# Reading an Interface Residue by Residue: A Minibinder on the Head-Tail Adaptor Protein

The target is the head-tail adaptor protein from Achromobacter, possibly a single domain of it.

Target sequence: MLAYRLRHRVAIEELSTVRGSDGRVETWQALALDSDTVFDSVPAEVLTGPGREVIASGAPQESGVARVAIRWFPISDERLGRCRIVWNGRAYRIESVETDRTARQEWRFRAVADKGRGV

Starting binder, the first template: GYTVEIRPVRLDGERYVRVRVTRRDADGRLRSIPVIIPMAALTPKNWRAILEAAIEAAKRRLRELEQ

Folding the sequences together gives this model.
Amino acid sequence: MLAYRLRHRVAIEELSTVRGSDGRVETWQALALDSDTVFDSVPAEVLTGPGREVIASGAPQESGVARVAIRWFPISDERLGRCRIVWNGRAYRIESVETDRTARQEWRFRAVADKGRGV
Amino acid sequence: GYTVEIRPVRLDGERYVRVRVTRRDADGRLRSIPVIIPMAALTPKNWRAILEAAIEAAKRRLRELEQ
Repeated sequence: MLAYRLRHRVAIEELSTVRGSDGRVETWQALALDSDTVFDSVPAEVLTGPGREVIASGAPQESGVARVAIRWFPISDERLGRCRIVWNGRAYRIESVETDRTARQEWRFRAVADKGRGV
Repeated sequence: GYTVEIRPVRLDGERYVRVRVTRRDADGRLRSIPVIIPMAALTPKNWRAILEAAIEAAKRRLRELEQ
């Protein structure tokens, strides 16, 4: 994993349930593996649309898809797939989780922003 | 002890409440676990109970992470 590529910070959040007096509420909690490994702000590569590559199309691109890479750590791809990624004030639903099982240098995600109606 | 911060946050136009519980560990470092609650899940009847449960869940998580 080349550190100079990790120019952004992301949060990785895991769905969790908080039990209230009249039922359960689903919440998002920062993914944490131990006291030194909490994913509320981790270095990441984030690539959205064609902004960094020269593509002559010129078409406007809404940022709906992000490709995210972070340092590898020992966790199942199933657990990561249940997380979401928060970057630049947006929440991204993870659609795929990949790693090179031989090299184990990085986790790579394809994530899609869920555009909600804000006020 | 624990410090608790509760703030509204907005992600992609949707409103959430962030509950951040912070404590100082034995090494003197501040450790915190944020819990993000959808605002739509909070009602006049349940908001206090849900916030209290979120605070306790974060405290428990911090203890578990330190062994």

Every structure and every outcome described here is computed; none has been measured in a laboratory.

## The helix near Asp22, and the strands beside it

The first variant carries the mutation Ala49→Ser, in the binder's helix. Predicted affinity rises by a large margin, and Ser49 stays in the template from here on. The starting design has no reliably modelled placement on the target. With Ser49 there is one, and the new side chain hydrogen-bonds to the backbone of the target's Asp22 while resting against that residue. Alanine's side chain has no polar group to offer, which probably matters here.

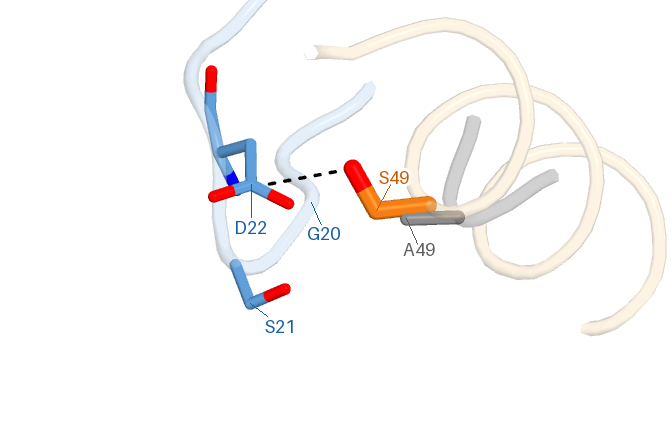
Ala49→Ser on the binder, with the old side chain in gray, the new one in orange and target residues Gly20, Ser21 and Asp22 in blue. Dashes in these pictures mark polar contacts in a single prediction; the text goes by what most predictions agree on, which may be fewer bonds.

The same position is changed again in Ser49→Pro. This mutation is predicted to be strongly deleterious, so Ser49 is kept. The hydrogen bond to Asp22 disappears along with any dependable placement of the binder. Proline's side chain, like alanine's, cannot form that bond, a likely part of the loss.

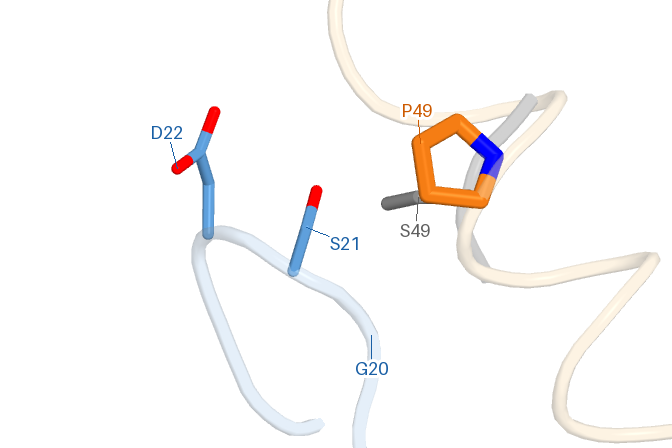
Ser49→Pro on the binder, drawn with target residues Gly20, Ser21 and Asp22.

The next variant combines Glu14→Arg + Ile36→Leu + Ala54→Arg, touching the second strand, the third strand and the helix. It ranks far worse, and the template is unchanged. In the template, the binder's Glu14 forms a salt bridge with the target's Lys115, Ile36 lies against Trp28 and pairs with it backbone to backbone, and Ala54 sits against Val18. None of this survives in a trustworthy model. Arg14 would place positive charge near Lys115, a plausible contributor, but the three mutations cannot be separated.

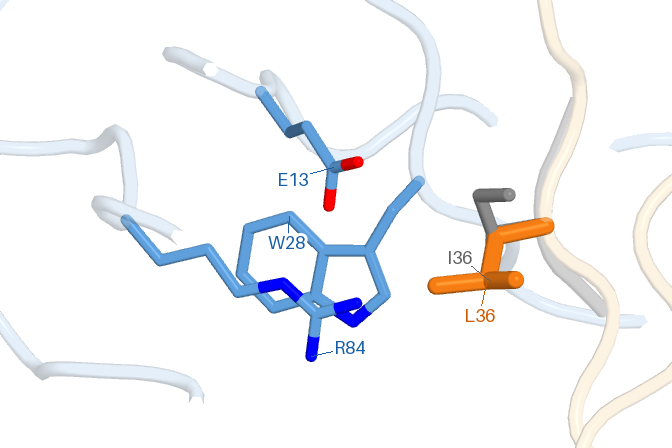
Ile36→Leu, one of three mutations in this variant, laid onto the template's pose beside target residues Glu13, Trp28 and Arg84.

Back at the helix, Ser49→Gln is tried alone. The predicted effect is strongly negative, and serine remains. Glutamine is polar and could in principle hydrogen-bond, yet the model finds no dependable placement. Since it is much larger than serine, size is the likelier obstacle.

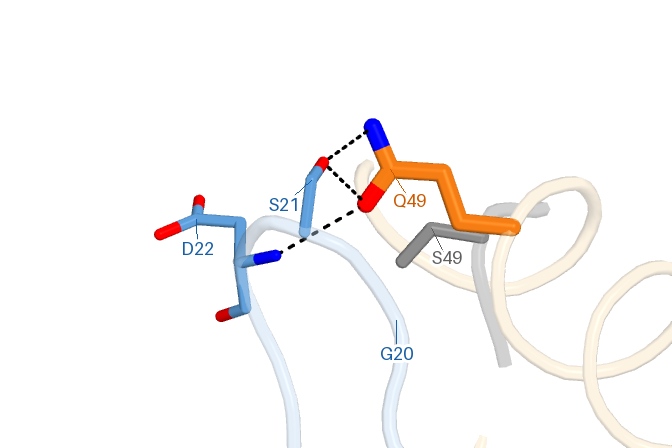
Ser49→Gln on the binder, drawn with target residues Gly20, Ser21 and Asp22.

## The length of the helix

Near the far end of the helix comes Leu65→Ser. The modelled interaction gets much weaker, and Leu65 is retained. Leucine lies against the target's Ala32, Asp34 and Ser35. Serine gains a hydrogen bond to the backbone of Ser35 but gives up Ala32, and elsewhere the binder's Asp12 loses its salt bridge with Arg90. The extra hydrogen bond apparently does not repay the lost nonpolar bulk.

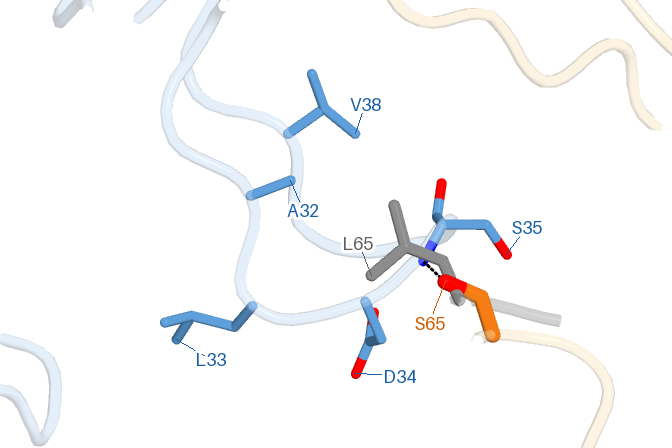
Leu65→Ser on the binder, drawn with target residues Ala32, Leu33, Asp34, Ser35 and Val38.

Position 49 is revisited with Ser49→Lys. Predicted affinity falls sharply, and the template keeps Ser49. Lysine rests against Gly20 and Ser21 instead of hydrogen-bonding to Asp22's backbone. The binder's Tyr16 also loses its hydrogen bond to Arg84, and Val35 its contact with Gln29. Lysine's positive charge does not make up for the lost contacts, and its length may again be the problem.

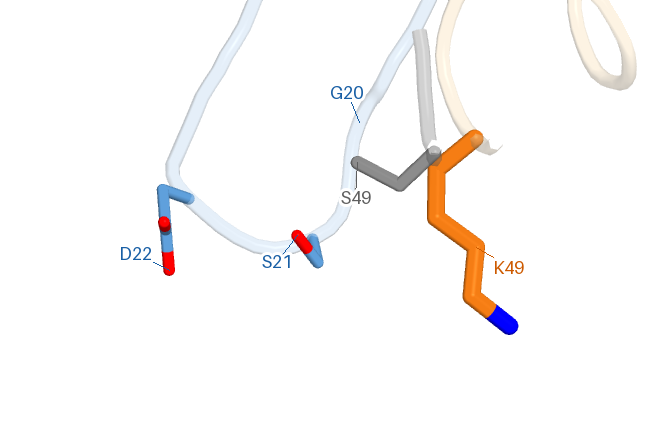
Ser49→Lys on the binder, drawn with target residues Gly20, Ser21 and Asp22.

Further along the helix, the variant is Ala54→Lys. It ranks far worse and is not carried forward. Ala54 sits against the target's Val18; with lysine, the model has no reliable placement. A long, charged side chain is probably a poor match for a small nonpolar contact.

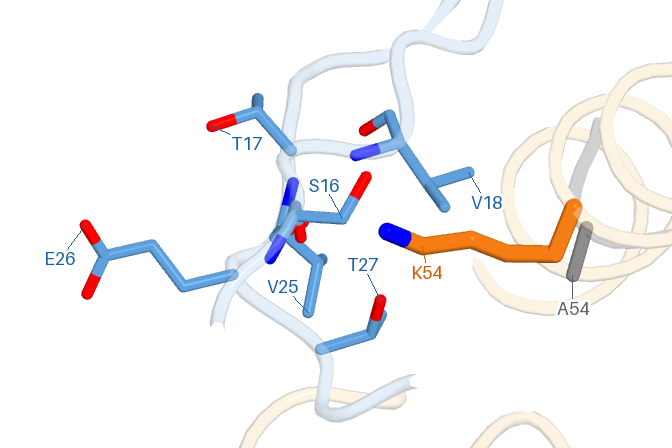
Ala54→Lys, laid onto the template's pose beside target residues Ser16, Thr17, Val18, Val25, Glu26 and Thr27.

## Strands and mid-helix

Each of the three strands changes in Leu11→Glu + Arg20→Asp + Arg31→Tyr. The combination is predicted to be strongly deleterious, leaving the template as it was. There, Leu11 covers Val86 and Gly89, Arg20 forms a salt bridge with the target's Asp40, and Arg31 forms one with Asp36 while hydrogen-bonding to the backbone of Ser35. The variant has no dependable pose. Asp20 would set negative charge near Asp40, one likely fault among three that cannot be ranked.

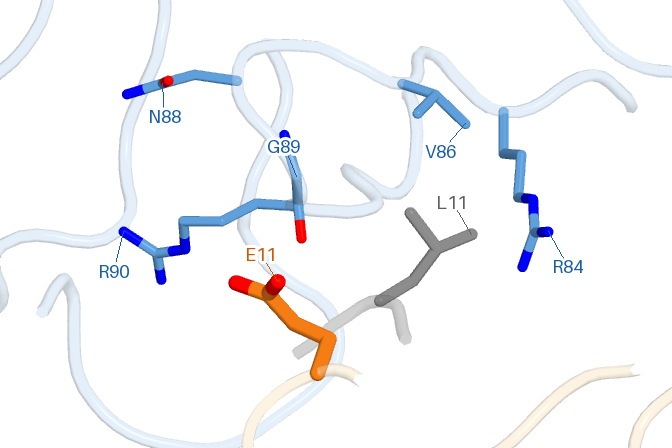
Leu11→Glu, one of three mutations in this variant, laid onto the template's pose beside target residues Arg84, Val86, Asn88, Gly89 and Arg90.

Arg61→Met changes the helix where it faces Ala32. The predicted effect is strongly negative, and Arg61 stays. Arginine hydrogen-bonds to the backbone of Ala32, despite lying close to the like-charged Arg79 of the target. Methionine has only a faint contact with Gln29. It takes away the unfavorable pairing with Arg79, but also the hydrogen bonding, which seems to count for more.

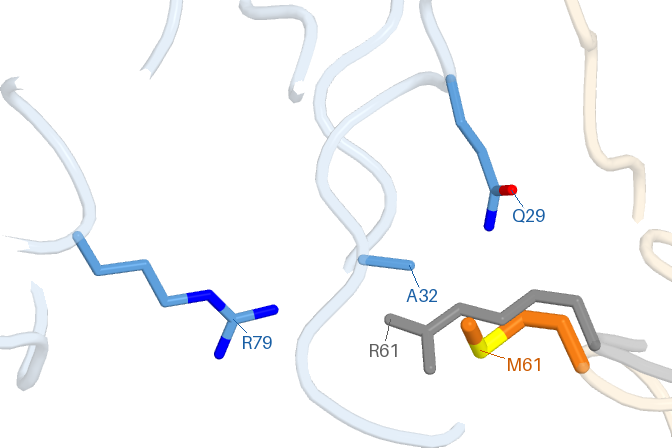
Arg61→Met on the binder, drawn with target residues Gln29, Ala32 and Arg79.

One turn of the helix from Ser49 and beside Ala54, the mutation is Ala53→Val. Predicted affinity drops by a large margin, so alanine is kept. Ala53 makes only light contact with Val18, Arg19 and Gly20, whereas Val53 presses against Val18. Around it, Ser49 gains hydrogen bonds to Ser21, but Tyr16 loses Arg84, Ile36 loses Trp28 and Asn46 loses Asp22. The added bulk may disturb more than it contributes.

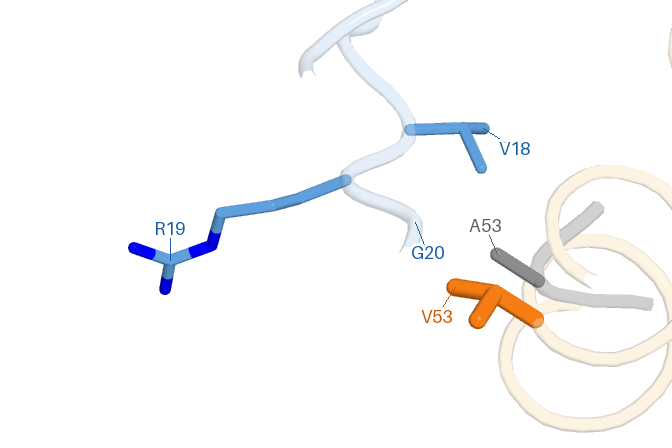
Ala53→Val on the binder, drawn with target residues Val18, Arg19 and Gly20.

## The third strand and the loop after it

In the third strand, Ile37→Gly is tested. This variant ranks far worse, and Ile37 remains. Isoleucine sits against the target's Thr27; glycine leaves only slight contact with Glu26 and Thr27. Leu11 moves from Val86 to Arg90 and Ala91, and Asp12 and Tyr16 lose their polar contacts with Arg90 and Arg84. Removing the whole nonpolar side chain is the simplest explanation.

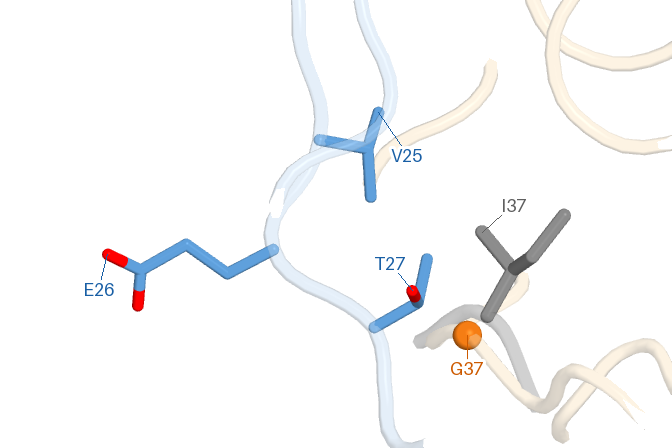
Ile37→Gly on the binder, drawn with target residues Val25, Glu26 and Thr27.

The loop that follows is altered by Ala41→Pro. This mutation is predicted to be neutral, and the template keeps Ala41. Both residues rest against Val25, which fits the lack of change. Tyr16 nevertheless loses its hydrogen bond to Arg84, and Val35 its contacts with Thr27 and Gln29, so those losses need not be costly by themselves.

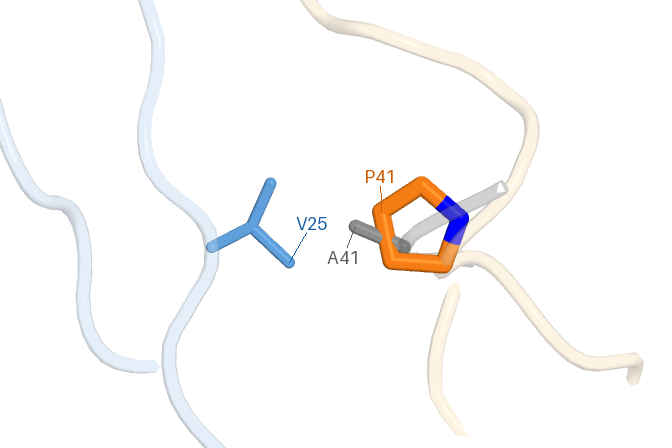
Ala41→Pro on the binder, drawn with target residue Val25.

## Around Gln29 and Asp40

The helix changes once more in Arg61→Gln. The modelled interaction weakens greatly, and arginine is kept. Gln61 hydrogen-bonds to the target's Gln29 and touches Ala32, but no longer bonds to Ala32's backbone. Polarity alone is evidently not enough here; glutamine's shorter, uncharged side chain may be the reason.

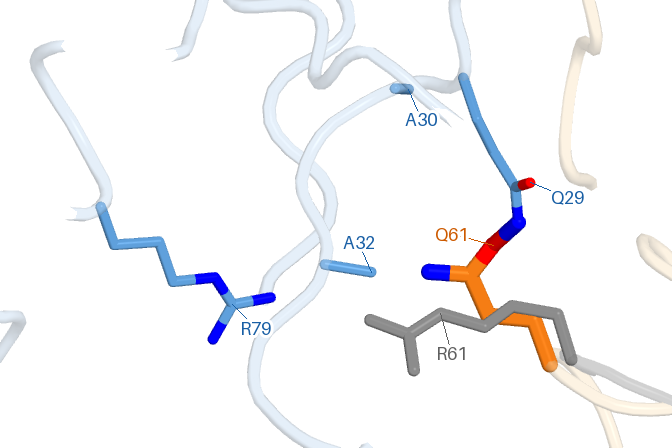
Arg61→Gln on the binder, drawn with target residues Gln29, Ala30, Ala32 and Arg79.

On the third strand, Pro34→Arg brings no real change in predicted affinity, and Pro34 stays in the template. Proline touches Ala30 and Asp40. Arginine hydrogen-bonds to Asp40's backbone, while Arg20 loses its salt bridge with Asp40 and Ala54 its contact with Val18. Gains and losses may roughly cancel.

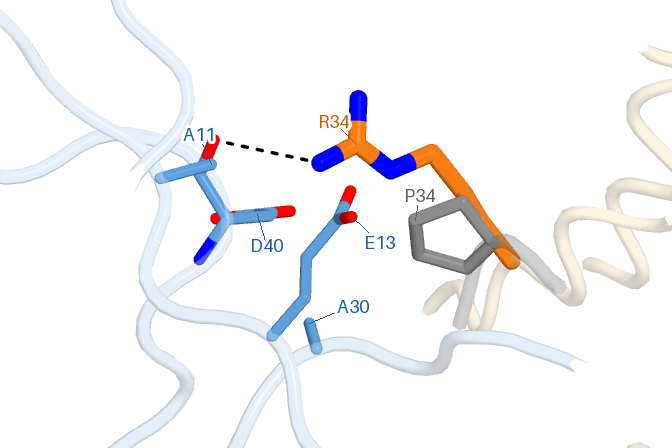
Pro34→Arg on the binder, drawn with target residues Ala11, Glu13, Ala30 and Asp40.

## The strands and the loop beyond

Another triple variant joins Leu11→Gln + Ile36→Asn + Glu66→Arg. It is predicted to be strongly deleterious, and none of the three is kept. Gln11 still touches Val86 but not Gly89. Asn36 hydrogen-bonds to Glu13 and keeps its backbone pairing with Trp28, though not its side-chain contact there. Arg66 gains a salt bridge with Asp36, yet Leu65 loses Asp34 and Ser35. Swapping nonpolar side chains for polar ones at 11 and 36 may hurt, but the combination hides each share.

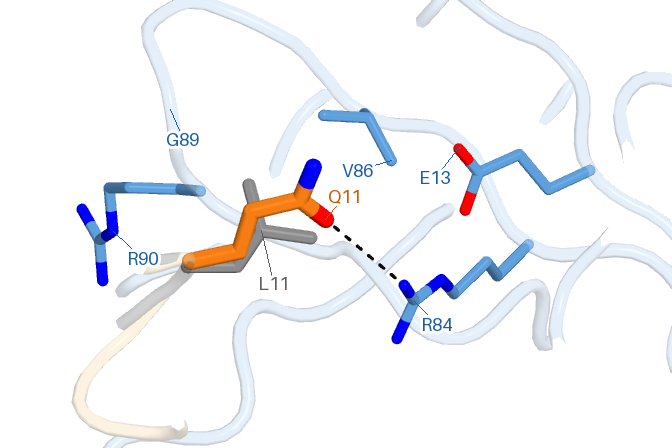
Leu11→Gln, one of three mutations in this variant, drawn with target residues Glu13, Arg84, Val86, Gly89 and Arg90.

The third strand is changed singly in Ile33→Met. Predicted affinity rises, and Met33 joins the template. Isoleucine touches Val38, while methionine lies against Gln29. Both are nonpolar, and this exchange of neighbors does not clearly explain the gain.

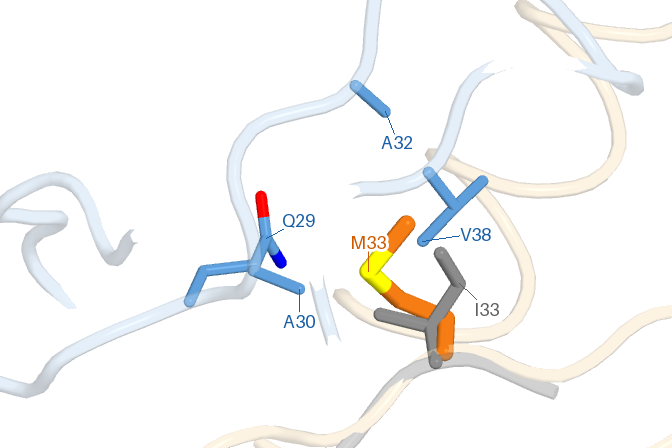
Ile33→Met on the binder, drawn with target residues Gln29, Ala30, Ala32 and Val38.

With Ser49 and Met33 in place, the next variant adds Leu11→Ile + Arg31→Lys + Ile36→Lys. It ranks better, and all three mutations are carried forward. Ile11 touches Val86, Arg90 and Ala91. Lys31 preserves the salt bridge with Asp36 but not the hydrogen bond to Ser35's backbone. Lys36 forms a salt bridge with the target's Glu13 and keeps the backbone pairing with Trp28. Met33 loses its contact with Gln29. The new charge pair at Glu13 is a plausible source of the gain, though the three are not tested apart.

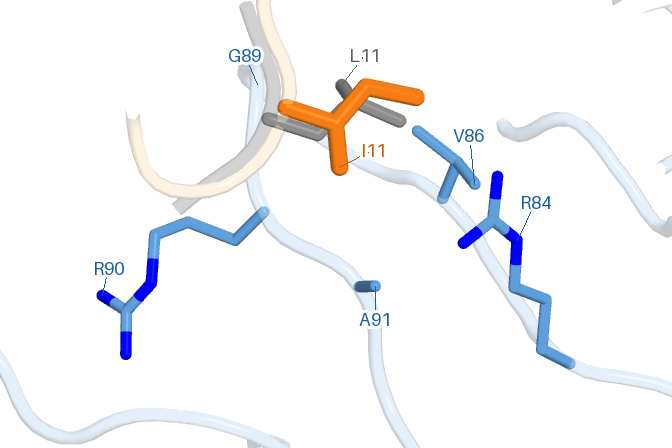
Leu11→Ile, one of three mutations in this variant, drawn with target residues Arg84, Val86, Gly89, Arg90 and Ala91.

On that template comes Arg20→Trp + Ser32→Gln + Ala41→Leu. The predicted effect is strongly negative, and the template stands. Trp20 finds no lasting contact with the target, so the salt bridge to Asp40 is gone. Gln32 grazes Val38 as Ser32 does, and Leu41 still rests against Val25. The lost charge pair is the clearest difference, but not an isolated cause.

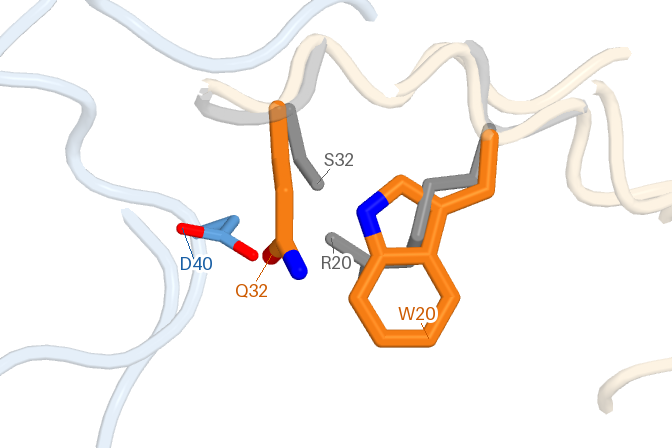
Arg20→Trp and Ser32→Gln on the binder, drawn with target residue Asp40.

The best-ranked design is therefore the template carrying Ile11, Lys31, Met33, Lys36 and Ser49, predicted to be far better than the start.

Final binder: GYTVEIRPVRIDGERYVRVRVTRRDADGRLKSMPVKIPMAALTPKNWRSILEAAIEAAKRRLRELEQ

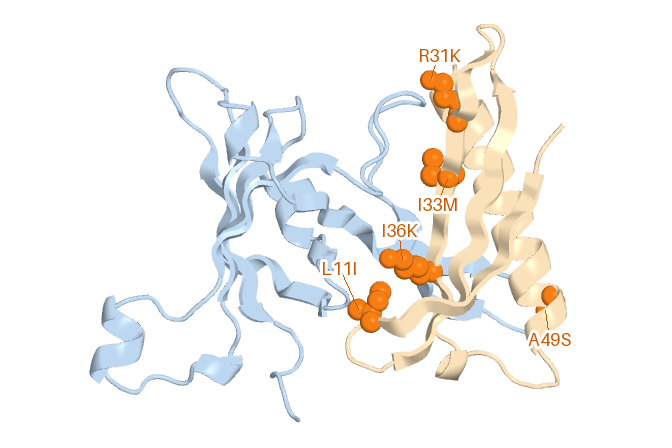
The whole final complex, with the target in pale blue, the binder in pale orange, and the side chains that differ from the start as orange spheres.

## What this target wants from a binder

On the helix, the predictions favor a small side chain with a hydroxyl at 49, facing Asp22: alanine, proline, glutamine and lysine all fare far worse there. They favor small alanines at 53 and 54 near Val18, arginine at 61 and nonpolar bulk at 65.

On the strands, they favor a nonpolar residue at 37, against Thr27, and methionine over isoleucine at 33. Charge should complement the target: positive at 20 for Asp40, at 31 for Asp36 and at 36 for Glu13, and negative at 14 for Lys115. Position 11 appears to want a nonpolar side chain near Val86. The evidence at 11, 14, 20, 31 and 36 comes only from combined mutations, so it is weaker.

Positions 34 and 41 look tolerant, accepting arginine and proline respectively with little change. What the predictions advise against is bulk at 49, 53 or 54, loss of nonpolar side chains at 37 or 65, and like charges set against each other. A new hydrogen bond is no guarantee either: at 61 and 65, variants that gain one still rank far worse.